A nanobody against a Roseobacteraceae HIRAN domain-containing protein

The surface this nanobody covered on its target, a HIRAN domain-containing protein from Roseobacteraceae, comprised an N-terminal strand, a neighboring helix and a proline-rich stretch toward the C-terminus. All structures and outcomes here were computed, and none was measured.

Target sequence: MQVLIYKTSLLRLEVNLCRDAIYLGDPLQLVQEGSDDVAAFVKLPSRLPFGIGKARKVRAGYLENHAKKLIVPALAKGGQLRVRIVEIQAGHLNSEGIDMISISVWGDPADIIPTVPLGRIVSPTVA

Starting nanobody: QVQLQESGGGLVQAGGSLRLSCAASGNLSDFEVMGWYRQAPGKEREFVAAIFYVGNTKYADSVKGRFTISRDNAKNTVYLQMNSLKPEDTAVYYCASILDGYWGQGTQVTVSS

Predicted starting complex, target first:
């Protein structure tokens, strides 16, 4: 396994750093949703008292476009990824007033590189 | 609009060296994984080397230890240093924006024995 992304922010967060037990180093699972999104899921403790019940898998947010382009091929091949929270910033510490979560992604570069990519020649216009 | 322009190809004797360059322009999100493919006459196009924005590299087994891919993100340029060239390395070399499927027109490398 090698680093594929040192740090990328999650978009459209669906968790709350004041309420939810989310910490640096927490693992996430990446899941392709529909044709164009990759969601990141985190496990949170049960809300039942005295620790009763199972951990909940909750969508934390979505990958940025550049990260999504990189990760979709690996997910399509069923490649293994290691995904961890590497940065947390509470909303009251930034000008936007919103929570920020950044992740790292580790995997196998071979799961991303096609044998021959489809596409077209895009050289400068030389007519 | 994405543009990829290769340079540095030519004729070289076996055991010699060449350095290919690929100048890329366009949206930077289109250049997360850049690389080189090559096609010899009568053969299918094959993977040579790739470099990720974060600096990770991958090589075809046939070129490991002889070729080195690098990139200058400030210039948005990718390089392929080819050492210890063999006649089997003769091909048209194509720069590619691998994840977005963009190709350059190619540059000819010819290695004479």
């Amino acid at each position: 396994m090698q680093v594929l992304i040192y740090k990328t922010s999650l978009l459209r967060l669906e968790v709350n750093l004041c309420r939810d037990a989310i910490y640096l180093g927490d693992p996430l699972q990446l899941v392709q949703e529909g044709s164009d999104d990759v969601a990141a899921f985190v496990k949170l403790p049960s809300r039942l008292p005295f620790g009763i019940g199972k951990a909940r898998k909750v969508r934390a947010g979505y990958l940025e476009n550049h990260a999504k382009k990189l990760i979709v091929p690996a997910l399509a091949k069923g490649g293994q990824l290691r995904v961890r929270i590497v940065e947390i910033q509470a909303g009251h510490l930034n000008s936007e007033g919103i929570d920020m979560i950044s992740i790292s992604v580790w995997g196998d570069p071979a799961d991303i590189i096609p044998t021959v990519p489809l596409g077209r020649i895009v050289s400068p216009t030389v007519a | 609009q994405v543009q990829l322009q290769e340079s540095g190809g030519g004729l070289v004797q076996a055991g010699g060296s060449l350095r290919l360059s690929c100048a890329a322009s366009g949206n930077l999100s289109d250049f997360e994984v850049m690389g080189w493919y090559r096609q010899a006459p009568g053969k299918e196009r094959e993977f040579v080397a790739a470099i990720f924005y974060v600096g990770n590299t991958k090589y075809a087994d046939s070129v490991k230890g002889r070729f080195t891919i690098s990139r200058d993100n400030a210039k948005n340029t990718v390089y392929l240093q080819m050492n210890s060239l063999k006649p089997e390395d003769t091909a048209v070399y194509y720069c590619a924006s691998i994840l977005d499927g963009y190709w350059g027109q190619g540059t000819q490398v010819t290695v004479s024995s």

Numbering is sequential along each chain rather than by an antibody scheme. At the start, binder F47, A50, F52 and K58 gathered around target I113, while binder D30 and D100 formed salt bridges with target K69. Every candidate carried one or more swaps in the binder and was compared with the incumbent, the best design up to that point.

1. In this binder, V33L, D100Y and G101T together reduced predicted binding. V33 had grazed target L70, D100 had paired with target K69, and G101 had made a backbone hydrogen bond to target R120. The candidate could not be placed reliably. Tyrosine cannot form a salt bridge, a plausible cost, but the swaps were not separated.

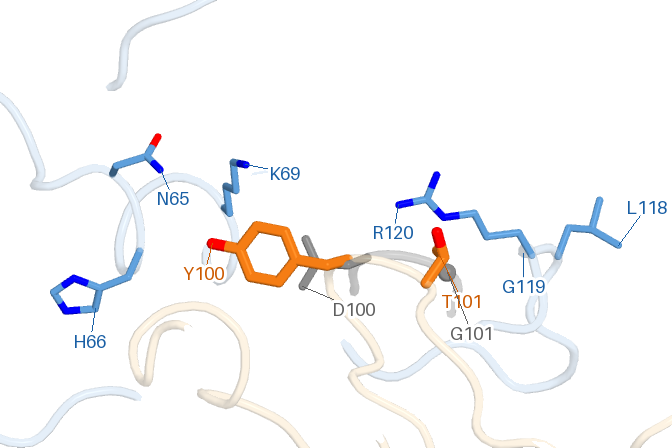
G101T and D100Y near target K69 and R120, with old side chains gray, new ones orange and target residues blue. Here and below, any dashes link polar atoms that lie close in one sampled model; only those that persist from model to model count as bonds in the text.

2. The bottom line on V54P was poorer predicted binding. This CDR2 valine had rested against target Y6. Proline restricts the backbone and may have suited the starting loop badly, though no dependable pose emerged to show it.

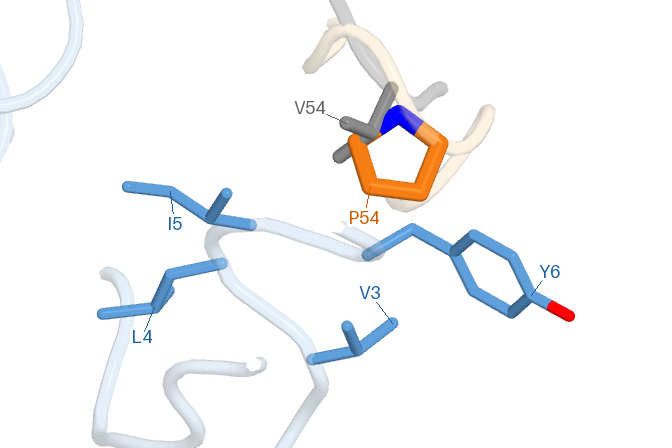
V54P beside target V3, L4, I5 and Y6.

3. The model suggested that D30S with I98W hindered recognition of the target. Serine removed the CDR1 charge that had met target K69, and tryptophan added bulk where isoleucine had touched target P114. With the binding arrangement uncertain, either could have been responsible.

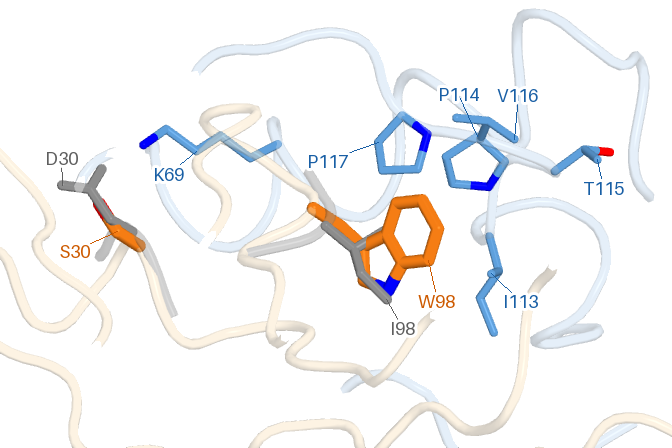
I98W and D30S near target P114 and K69, with the candidate laid onto the earlier design's pose.

4. For F31Q, the computed effect on binding was unfavorable. F31, in CDR1, had made no steady target contact, and the candidate had no trustworthy pose, so contacts did not explain the result.

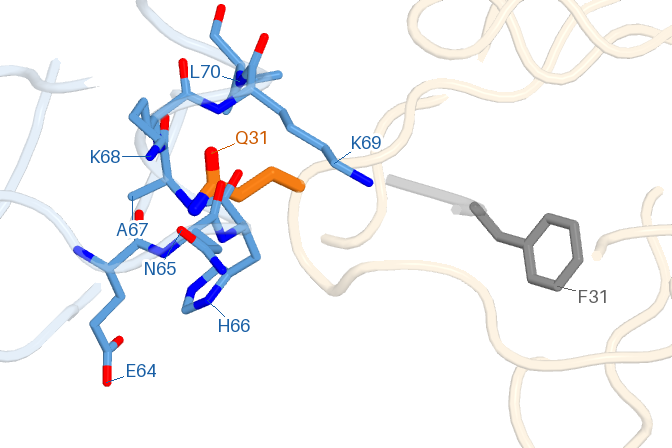
F31Q near target residues E64 through L70, with the candidate laid onto the earlier design's pose.

5. With Y53L, K58Y and G101A installed, the nanobody was predicted to be a superior binder. K58 had touched only target I113, whereas Y58 also reached target P109 and A110, a nonpolar patch suited to an aromatic ring. Position 53 had no steady contact before or after, and A101 gave up the backbone bond to target R120. Binder D30 lost its salt bridge, and binder L4 and Y102 left target V122. The tyrosine offered the most visible explanation but was not tested alone. All three swaps entered the incumbent.

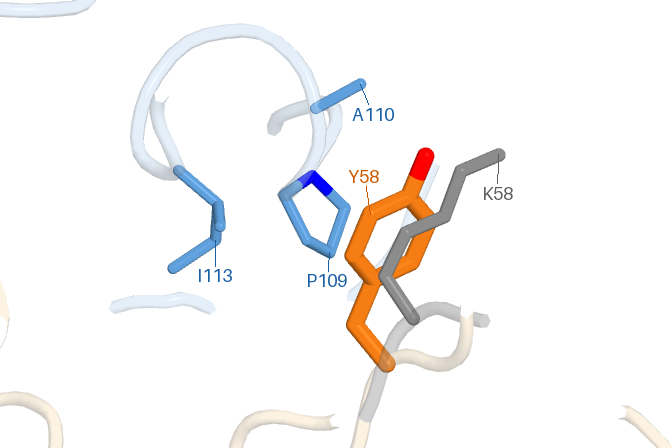
K58Y beside target P109, A110 and I113.

6. The predicted affinity of the candidate with V54Y, T57Y and Y58E came out far behind the incumbent's. V54 had lain against target L4 and Y6, and T57 had brushed target Q2. No convincing complex emerged. Glutamate at 58 probably suited the nonpolar patch poorly, although the new tyrosines could also have crowded CDR2.

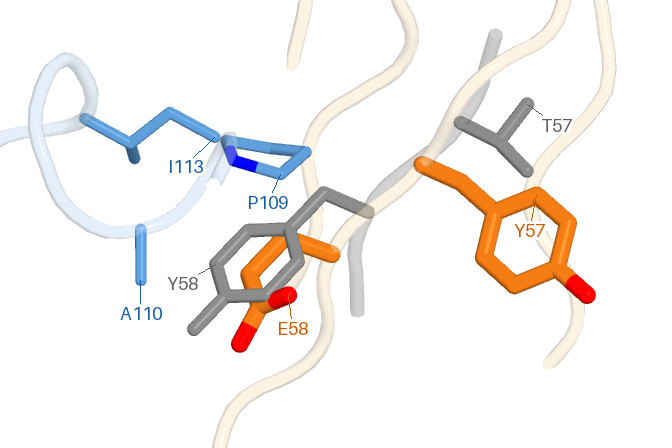
Y58E and T57Y, with target P109, A110 and I113.

7. In this binder, N56S boosted predicted binding. Serine kept asparagine's hydrogen bond to the backbone of target V3 and added contact with target Q2. The backbone of binder T57 gained a hydrogen bond to the same glutamine, while binder W103 lost contact with target I121. The shorter side chain may have let CDR2 settle closer to the strand. S56 was carried forward.

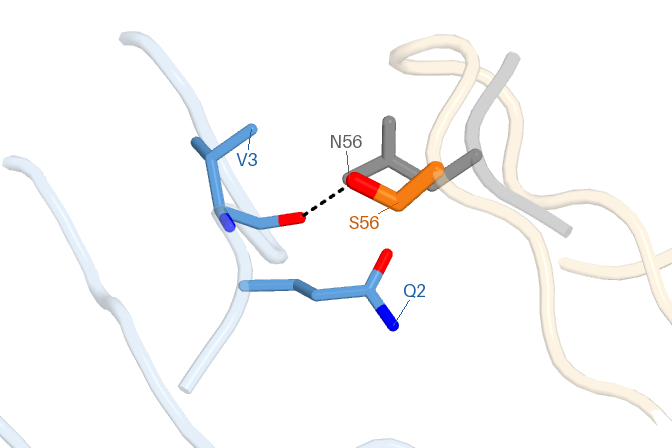
N56S beside target Q2 and V3.

8. The bottom line on V54S with S56N was much poorer predicted binding. Valine had by then spanned target V3, L4, I5 and Y6, but serine touched only Y6. Asparagine still bonded to target V3, yet the contacts of binder 56 and T57 with target Q2 disappeared. The candidate undid the previous gain and also gave up nonpolar surface, so both swaps probably contributed.

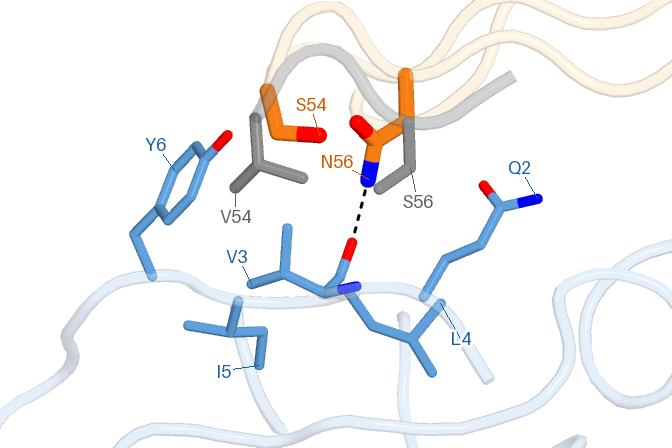
V54S and S56N along target Q2 through Y6.

9. The model suggested that L99A with A101G hindered recognition. L99, in CDR3, had touched both target L70 and I112, while the shorter alanine reached only L70. Position 101 stayed marginal, and binder V33 gained contact with target L70. The lost reach to I112 was a likely cost, though glycine may also have loosened the loop.

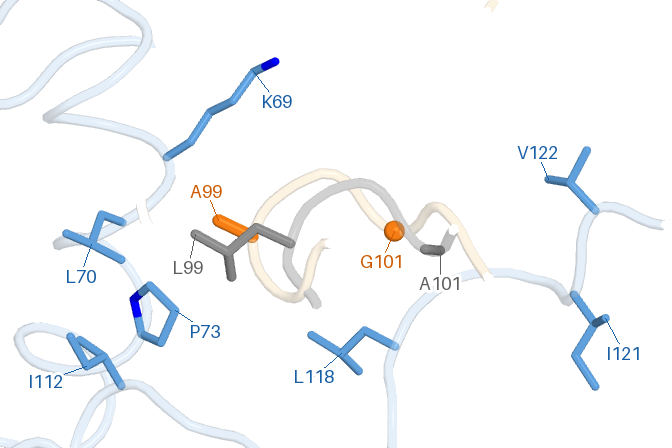
L99A and A101G, with target L70, I112, I121 and V122.

10. For E32L, S56N and L99P, the computed effect on binding was unfavorable. L32 still touched target H66 but could not make glutamate's hydrogen bond. P99 met target K69 and L70 but missed I112. Binder F52 lost target L70, and binder V54 lost target V3 and L4. New hydrogen bonds from N56 to target Q2 and from binder F47 to target T115, plus renewed contact between binder W103 and target I121, apparently did not compensate.

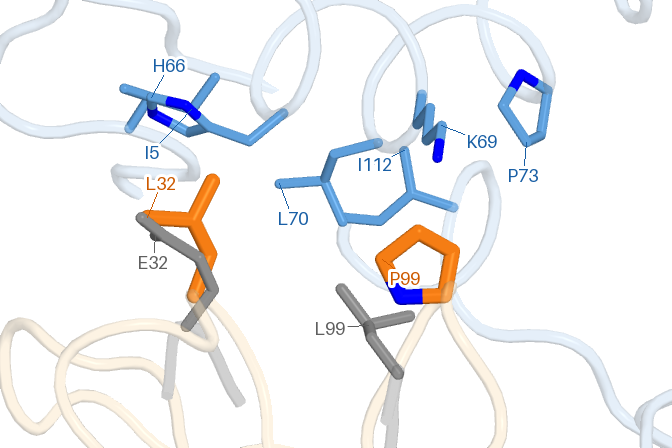
L99P and E32L near target H66, K69, L70 and I112.

11. With V54E and A101L installed, the nanobody was predicted to be a far inferior binder. Glutamate kept only target Y6 from valine's stretch of the strand, and binder S56 lost target Q2. L101 found target L118, where alanine had only skimmed target I121 and V122. As with serine, a polar residue at 54 seemed a poor fit, although the leucine's share was unknown.

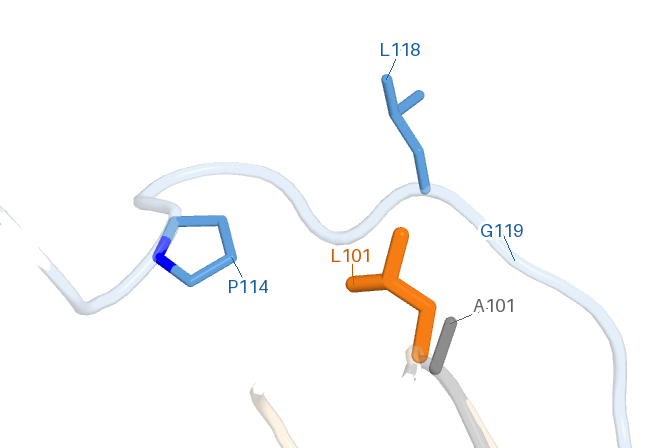
A101L near target P114, L118 and G119, with the old binder laid onto the new pose.

12. The predicted affinity of the candidate with V54P and L99M came out ahead. P54 kept valine's contacts with target V3 through Y6, and M99 kept leucine's with target L70 and I112. Framework residues R45 and W103 of the binder gained contact with target I121. Flexible methionine may have fitted more closely, or proline may have steadied the remodeled CDR2. Since V54P alone had hurt the starting design, it was either helped by its new surroundings or outweighed by methionine. Both swaps joined the incumbent.

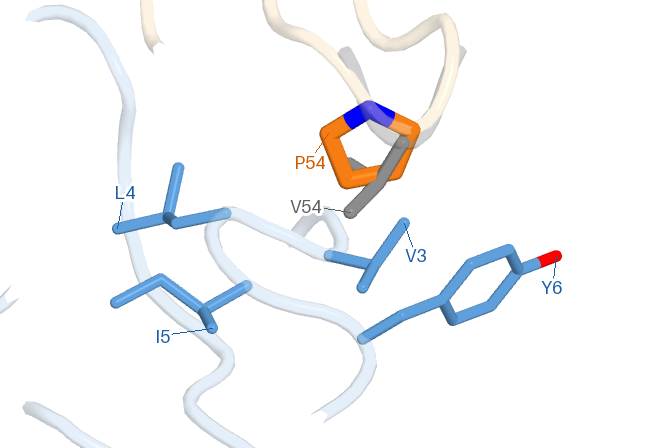
V54P against target V3, L4, I5 and Y6.

13. In this binder, V33Y sharply reduced predicted binding. The CDR1 valine had lightly touched target L70 and I113, and the tyrosine candidate could not be positioned with confidence. There was probably too little room for a large ring.

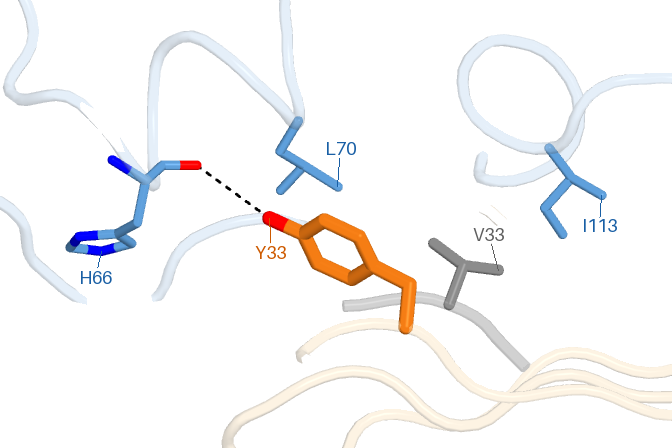
V33Y near target H66, L70 and I113.

14. The bottom line on F31Q, now in the newer incumbent, was much poorer predicted binding. Glutamine touched target H66, where phenylalanine had made no steady contact, but binder E32 lost its hydrogen bond to that histidine. Taken with candidate 4, this suggested that F31 supported the shape of CDR1.

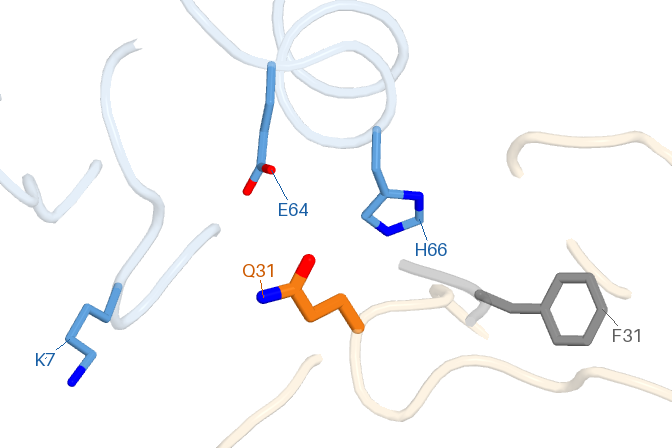
F31Q near target K7, E64 and H66, with the old binder laid onto the new pose.

15. The model suggested that F31Q with M99P greatly hindered recognition. Q31, like F31, had no steady partner. P99 traded target L70 and I112 for target K69, and binder F52 also lost L70. Binder D30 and V33 picked up target H66 and I113, respectively. Because F31Q was already damaging alone, proline's contribution remained unclear.

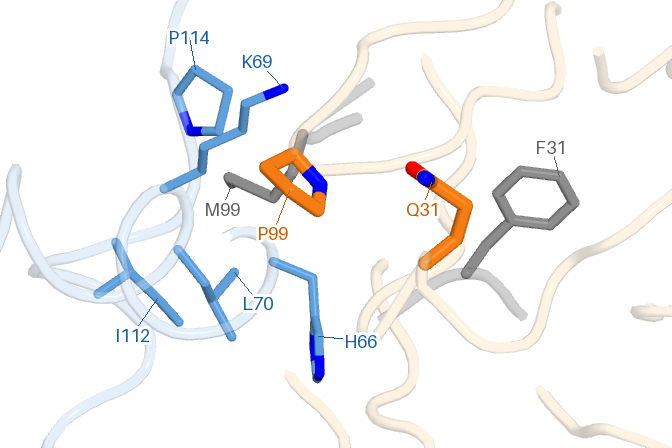
M99P and F31Q, with target H66, K69, L70 and I112.

16. For F31Q, M99P and A101G, the computed effect on binding was strongly unfavorable. Q31 touched target H66 and hydrogen-bonded to the backbone of target K7, while G101 grazed target P117 and L118. P99 met target K69 and L70 but again missed I112. Binder F52 lost target L70 as binder V33 gained it, and binder R45 left target P117 and I121. The new polar contact seemed a poor exchange for that packing.

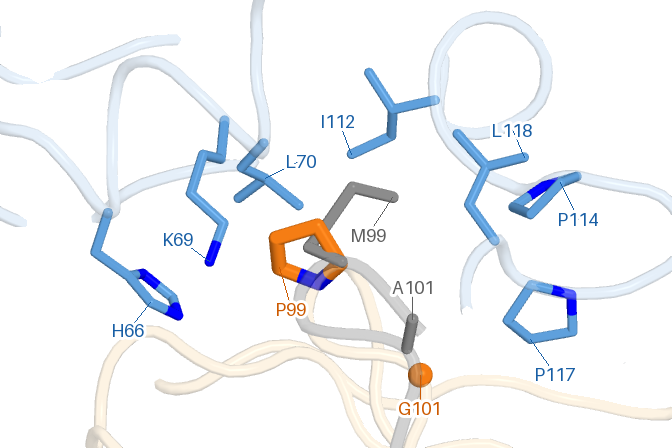
M99P and A101G, with target K69, L70, I112, P117 and L118.

17. With F31Q and L53Y installed, the nanobody was predicted to be a far inferior binder. Neither position had previously held a steady contact. Q31 now hydrogen-bonded to target K7 and H66, Y53 touched target Y6, and binder I98 reached target I113. However, binder E32 lost target H66 and L70, and binder R45 lost target I121. Restoring the tyrosine did not rescue F31Q.

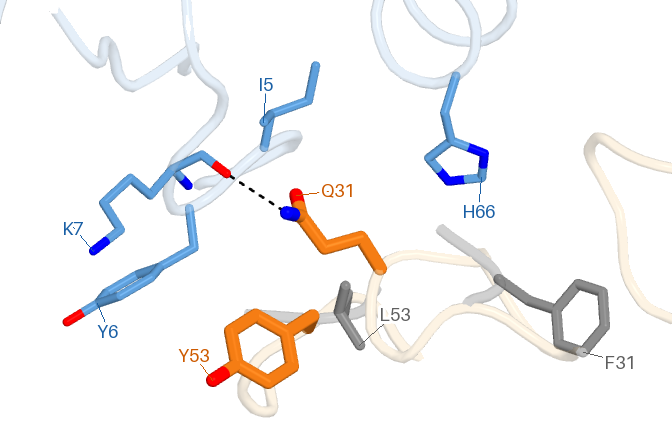
F31Q and L53Y near target Y6, K7 and H66, with the old binder laid onto the new pose.

18. The predicted affinity of the candidate with M99P and A101G came out far behind. P99 touched target K69 and L70 without reaching I112, and G101 only skimmed target P117 through R120. Binder F52 lost target L70 and binder R45 lost target I121, though binder V33, I98 and Y102 gained contacts. F31 was intact, so the CDR3 pair sufficed for the loss, plausibly by disturbing the packing around target L70.

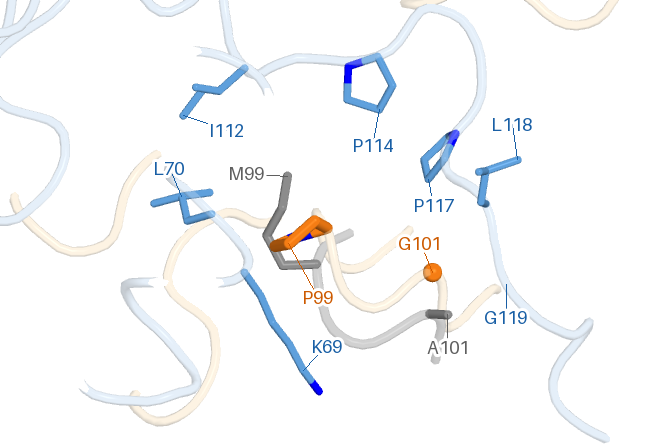
M99P and A101G, with target K69, L70, I112 and P117 through G119.

Candidate 12 was the best overall, carrying Y53L, V54P, N56S, K58Y, L99M and G101A. Its predicted binding was far better than the starting design's, and its modeled interface was moderately confident.

Final nanobody: QVQLQESGGGLVQAGGSLRLSCAASGNLSDFEVMGWYRQAPGKEREFVAAIFLPGSTYYADSVKGRFTISRDNAKNTVYLQMNSLKPEDTAVYYCASIMDAYWGQGTQVTVSS

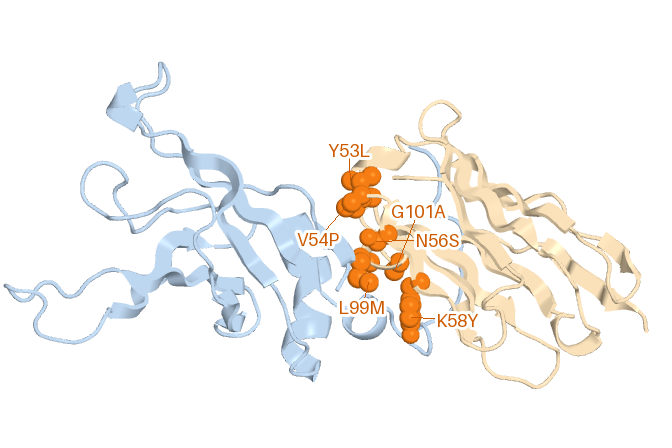
The final complex, with the target pale blue, the binder pale orange and side chains that differ from the start shown as orange spheres.

The predictions favored a largely nonpolar interface around target L70, I112 and I113. Binder F47, A50 and F52 carried much of it, joined by methionine or leucine at 99, long enough to touch both L70 and I112, and tyrosine at 58 over target P109 and A110. Along the target's N-terminal strand, they favored a compact nonpolar residue at 54, with proline succeeding only in the later design, and a small hydrogen-bonding serine at 56. The best design also kept polar links from binder E32 to target H66, D100 to target K69 and Y37 to the backbone of target P114, with binder R45 and W103 against target P117 and I121.

The clearest things to avoid, by prediction, were tyrosine at binder position 33 and glutamine in place of F31, a residue that mattered without steadily touching the target. Serine or glutamate at 54, glutamate at 58, alanine or proline at 99 and a return to glycine at 101 also fared poorly, though only alongside other swaps.